Designing a minibinder against GADD45 beta

This site on GADD45 beta, the growth arrest and DNA damage-inducible protein from Centruroides, sets nonpolar and aromatic side chains among acidic ones on a mostly helical surface. A binder has to cover the greasy parts while leaving the charged groups either water or a polar partner.

The target sequence, possibly one domain of the protein, is: MVLKNIEDTRKMNSFNSAHLLRELLVEARSEGRVACGVYHAAQIMEKCPSSIMLCILPQNHMDDAETHIHSVLIEAFCFDNNIRLLKVDSEEKLSEILNIPRNSSGRYRQLDYRCVLIKHPKELCSKTVESFIQYYKENYSDAYPQPILELPV

The starting binder, 76 residues long, is: MNEEAKKEFEEILEKYLGDDPDYEEYREILRETFNELMDIINEYVTDPEDKEGYSRLVILNMKIEAKKIREAVEKQ

All structures here are computed, and every statement about binding is a prediction from a modeled interface, not a measurement. The binder meets the target mainly through its third helix, with help from the second helix and the loop between them. Each variant is made from the best design so far, called the reference, and compared with it. Changes are always in the binder.

The first variant combines Y44M, V58M and N61V. In the reference, Y44 rests on target A65, V58 lies against target L73, and N61 hydrogen-bonds to the target backbone at L73 and F77. The combination is predicted to impair binding severely. Both methionines keep the old partners, while V61 touches target L73 and A76 but has no polar side chain to bond with. The lost hydrogen bonds are a plausible cause, though no change is isolated.

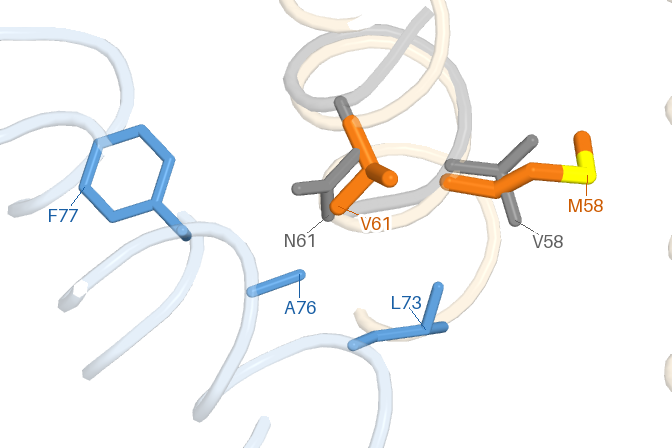
N61V and V58M beside target L73, A76 and F77, with old side chains gray, new ones orange and target residues blue. Only one of the repeated predictions is pictured each time, with dashes for its possible hydrogen bonds; the text goes by what most predictions agree on, which may be fewer bonds.

Next come Y44Q, V45L and N61Q, altering the tyrosine on target A65, the loop valine on target E66 and the backbone-bonding asparagine. Predicted binding is far weaker, and the binder cannot be placed reliably. Glutamine keeps an amide at position 61, but its extra methylene may spoil the geometry; the other changes could equally be responsible.

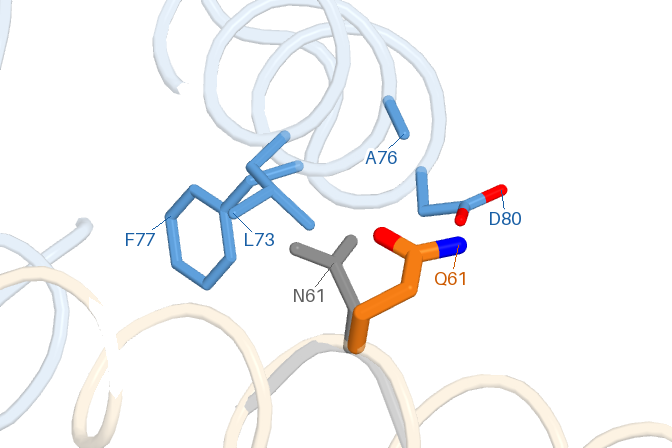
N61Q near target L73, A76, F77 and D80, with the variant laid onto the earlier design's pose.

L37F, D50N and R56Y replace a leucine that grazes target L73 and the residues that form salt bridges with target R114 and E46, respectively. Together they are predicted to impair binding greatly. No trustworthy arrangement of the complex emerges. Neutral side chains cannot preserve those ion pairs, which may contribute, as may the added aromatic bulk.

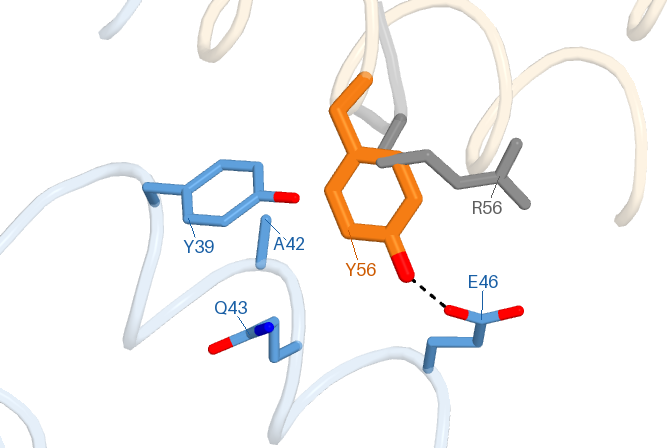
R56Y with target Y39, A42, Q43 and E46.

L37Q alone changes that same second-helix leucine at the fringe of target L73. It is predicted to improve binding and becomes the reference. Q37 lies against target I69, while binder Y54 shifts its packing from target I69 to L73. Glutamine may suit this margin because its methylenes can pack while its amide stays solvated.

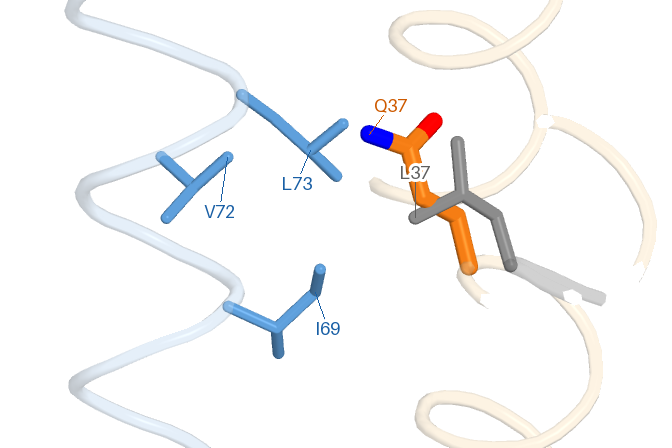
L37Q with target I69, V72 and L73.

In the third helix, E49K reverses a charge beside target Y39, and I64T shrinks a side chain touching target F77 and D80. Predicted binding improves, and both changes are carried forward. K49 still meets Y39, while T64 keeps only the D80 contact. Lysine may suit the acidic surroundings, and threonine may be a better neighbor for a carboxylate, but this pair does not separate the effects.

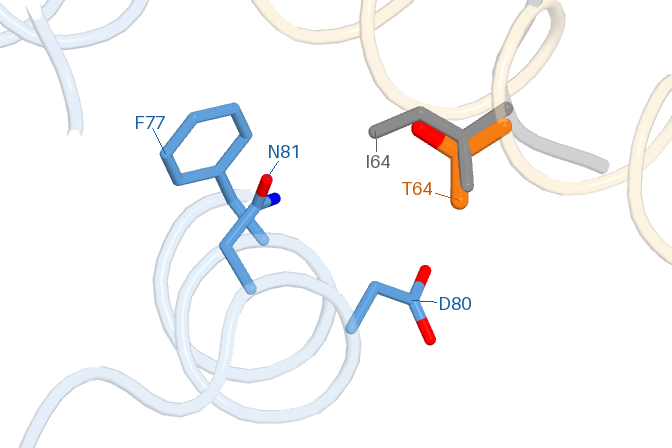
I64T with target F77, D80 and N81.

Another variant brings together I41K, Y44M and V45Q. I41 brushes target I69 and L73, Y44 sits on target A65, and V45 contacts target E66. The result is a large predicted loss of binding, with no dependable placement of the binder. Putting a charge near nonpolar target residues could be costly, although there are no reliable contacts to confirm it.

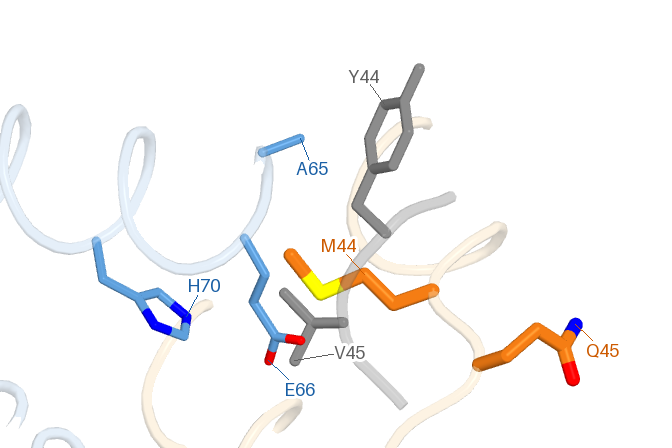
Y44M and V45Q with target A65, E66 and H70.

R56K exchanges one positive side chain for another at the salt bridge to target E46. This is predicted to impair binding, so the reference stands. K56 retains the bridge and also packs against E46, and a like-charge approach between binder E65 and target D80 disappears. These contacts do not explain the loss.

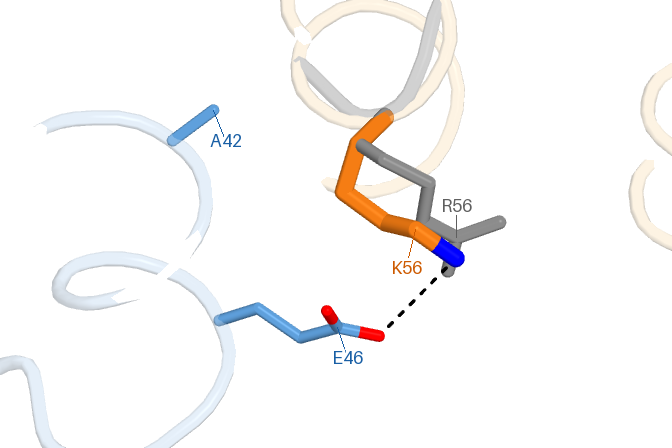
R56K with target A42 and E46.

R56K now appears with G53A and M62L. G53 only skims target Y39 and A42, R56 pairs with target E46, and M62 has no consistent target partner. The set is predicted to improve binding, and all three changes enter the reference. A53 nestles against target V38 and Y39, and K56 touches target A42 while bridging to E46. Elsewhere, binder Y44 reaches target I69, and target E66 gains a backbone hydrogen bond from binder T46 while its side chain loses one from binder Y54. Since R56K alone is unfavorable, the gain probably depends on its companions. An alanine methyl that fills a small gap and steadies the helix is an attractive explanation, but M62L cannot be excluded.

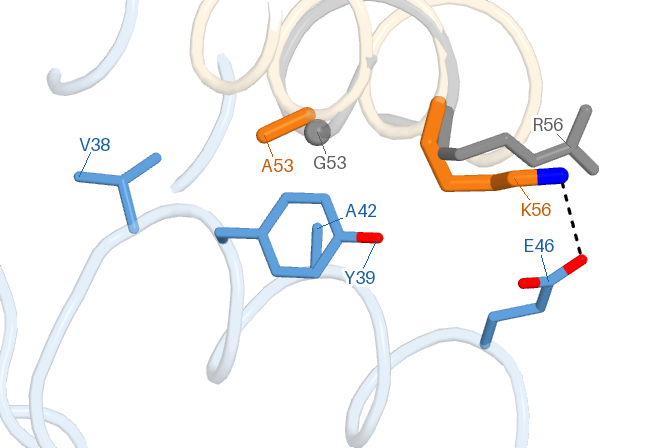
R56K and G53A with target V38, Y39, A42 and E46.

V45P puts proline in the loop, where valine now makes only glancing contact with target E66 and I69. Binding is predicted to weaken, and valine stays. P45 hardly reaches E66; binder T46 gains contacts with that glutamate, but binder Y54 loses its hydrogen bond to the E66 backbone. Proline's restricted geometry may force an unprofitable trade.

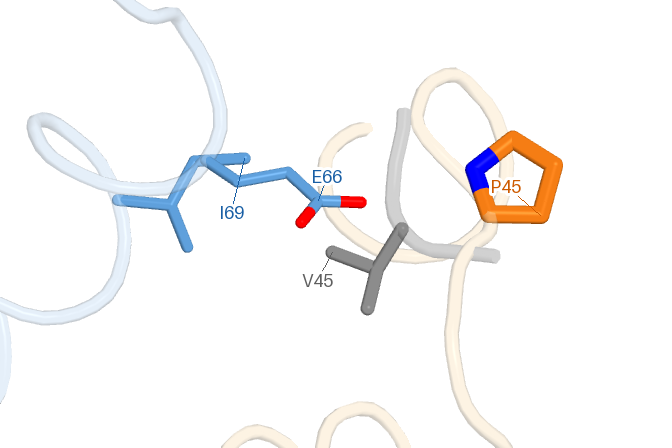
V45P with target E66 and I69.

A53R puts a long, charged side chain in place of the methyl against target V38 and Y39. It is predicted to impair binding severely, leaving no credible docked arrangement. The likely reason is space: the helix seems to approach the target too closely here to admit arginine.

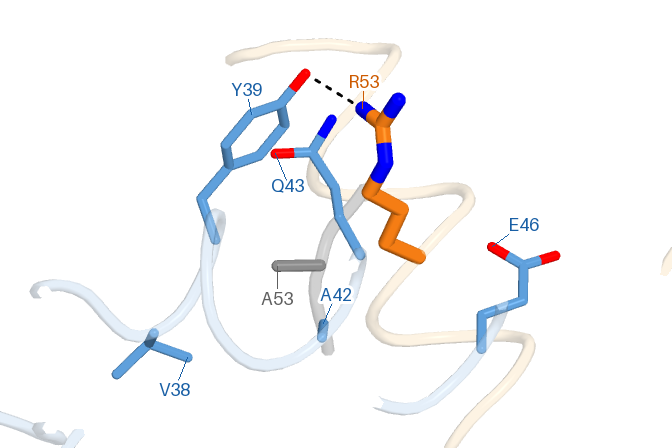
A53R with target V38, Y39, A42, Q43 and E46.

K56I replaces the lysine that touches target A42 and pairs with target E46. Predicted binding is essentially unchanged, and the reference keeps lysine. I56 packs against both residues without a salt bridge. In this background the charge appears dispensable, perhaps because nonpolar packing compensates for it.

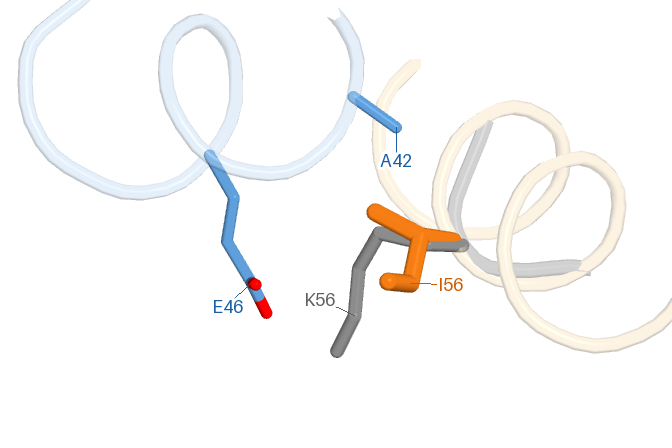
K56I with target A42 and E46.

Y44L, D50Y and L57D are then made together. Y44 covers target A65 and I69, D50 pairs with target R114, and L57 sits among target A42, L73 and I74. Predicted binding falls sharply, and the complex has no well-defined geometry. Burying aspartate in that nonpolar patch would carry a heavy desolvation cost, making L57D a natural suspect, though it is not tested alone.

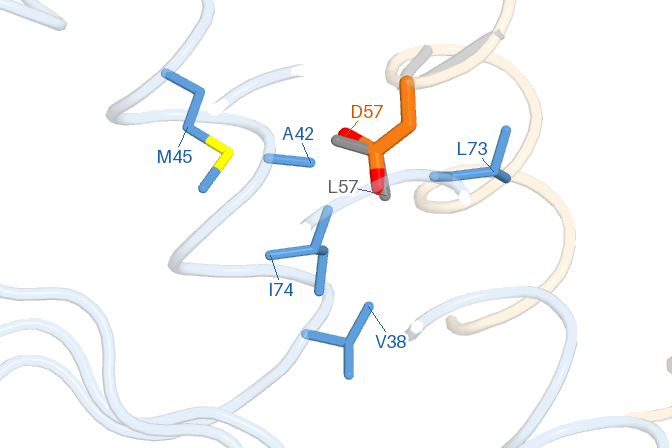
L57D near target V38, A42, M45, L73 and I74, with the variant laid onto the earlier design's pose.

I12V trims a first-helix residue with no regular target contact, while Y44H swaps the ring over target A65 and I69. The pair leaves predicted binding about where it was and is not adopted. H44 keeps both partners, suggesting that a smaller aromatic ring can do the tyrosine's job.

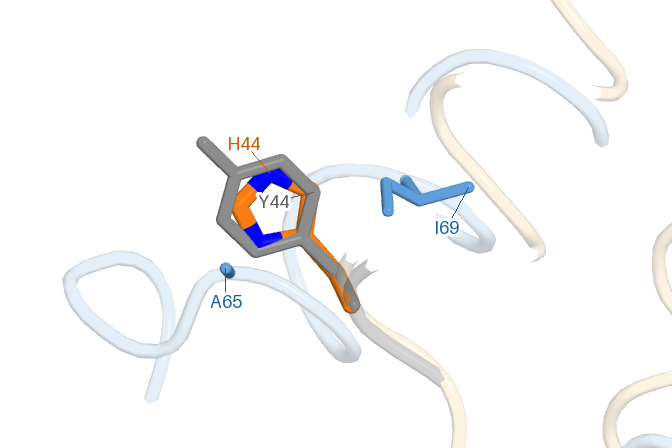
Y44H with target A65 and I69.

I41V, A53L and L57I are all nonpolar exchanges. I41 lightly touches target I69, A53 meets target V38 and Y39, and L57 contacts target A42, L73 and I74. They are predicted to impair binding greatly, and the binder's position becomes uncertain. Crowding by L53 would agree with the arginine result, although a beta-branched isoleucine might also fit poorly at position 57.

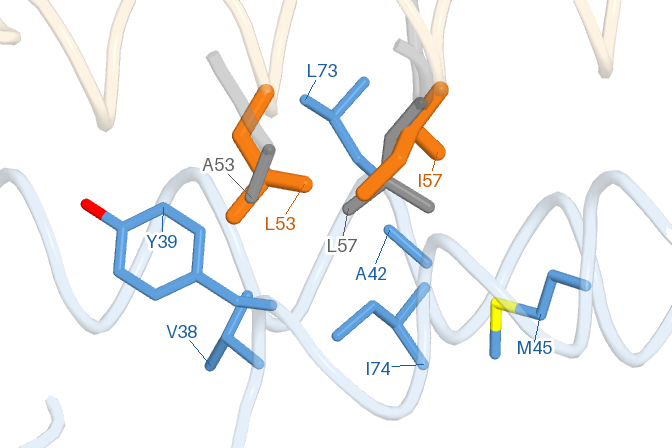
L57I and A53L with target V38, Y39, A42, M45, L73 and I74.

V58Y and N61F introduce rings where valine meets target L73 and where asparagine bonds to the target backbone and leans on F77. A large loss of binding is predicted. Y58 still touches L73, and F61 lies on target L73 and A76, but the hydrogen bonds are gone. Binder I40 and Y44 also lose target I69, suggesting that the extra bulk displaces the second helix.

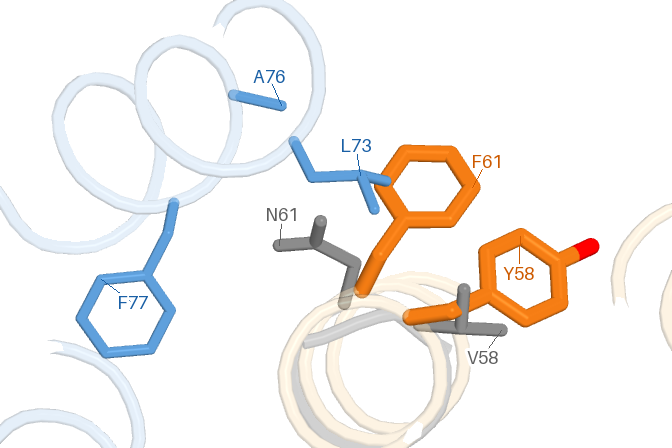
N61F and V58Y with target L73, A76 and F77.

E52A removes a glutamate that both packs against and hydrogen-bonds to target Y39. There is little difference in predicted binding, and the reference is retained. A52 scarcely reaches the tyrosine, so the original interaction seems to add little, perhaps because water competes well for it.

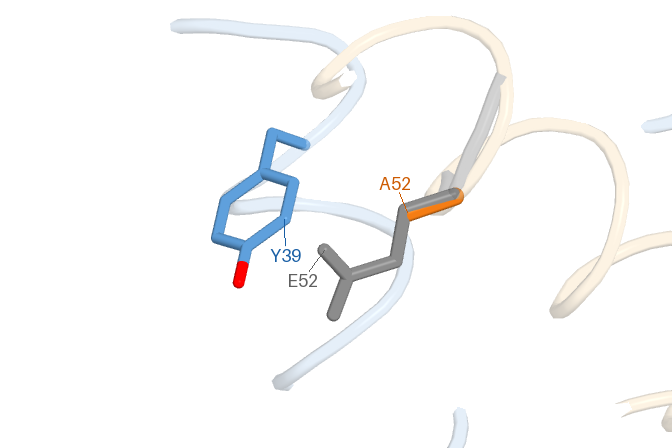
E52A with target Y39.

N61R changes only the asparagine bonded to the backbone of target L73 and F77. This is predicted to impair binding. R61 rests on target A76 and makes neither bond. Arginine has hydrogen-bond donors to spare, so asparagine's short reach and geometry are probably what matter, consistent with the variants carrying valine, glutamine or phenylalanine here.

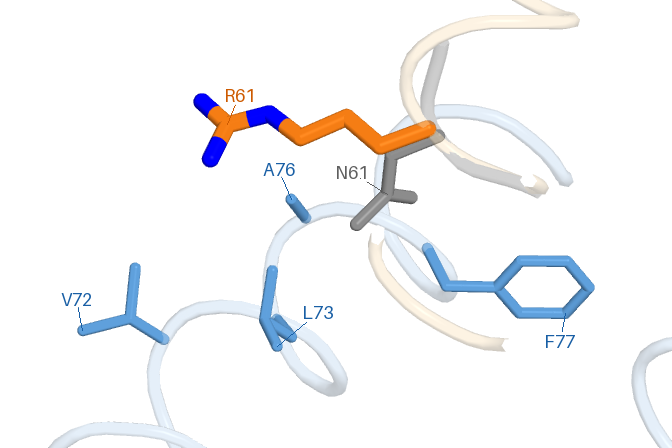
N61R with target V72, L73, A76 and F77.

K49E restores the original glutamate where lysine lies against target Y39. Predicted binding holds steady, and lysine remains. E49 keeps the Y39 contact and adds a salt bridge to target R109. Either charge therefore seems acceptable, which hints that I64T supplied the earlier paired gain, although the background has since changed.

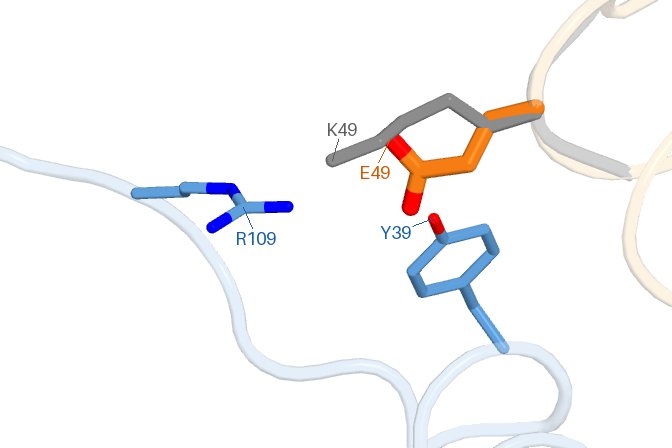
K49E with target Y39 and R109.

The best design overall carries L37Q, E49K, G53A, R56K, M62L and I64T. It is predicted to bind far better than the start, and its interface is modeled with confidence.

Its sequence is: MNEEAKKEFEEILEKYLGDDPDYEEYREILRETFNEQMDIINEYVTDPKDKEAYSKLVILNLKTEAKKIREAVEKQ

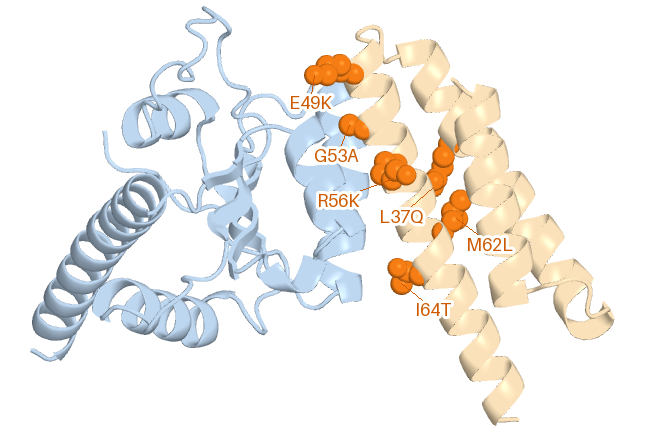
The final complex, with the target pale blue, the binder pale orange and side chains that differ from the start as orange spheres.

For this target, the predictions favor a closely fitted helix with a nonpolar center. Binder L57, V58 and L60 cover target A42, M45, L73, I74 and F77, while binder Y54 packs between target V38 and I69 and hydrogen-bonds to target H70 and the E66 backbone. Y54 and L60 are never varied, so their roles rest on contacts alone. Binder position 53 appears to need a small side chain such as alanine, and position 61 an asparagine that can reach the target backbone.

Around that center, the predictions favor glutamine at binder position 37, probably threonine at 64, and either tyrosine or histidine at 44. Binder D50 and K68 pair with target R114 and D80, though neither is tested alone. Positions 49 and 52 are tolerant, and 56 accepts isoleucine as readily as lysine, although arginine outperforms lysine in their one direct comparison. The things to avoid are proline at 45, bulk at 53 and replacement of N61, along with, on the weaker evidence of combined changes, charge at 41 or 57 and a large ring at 58.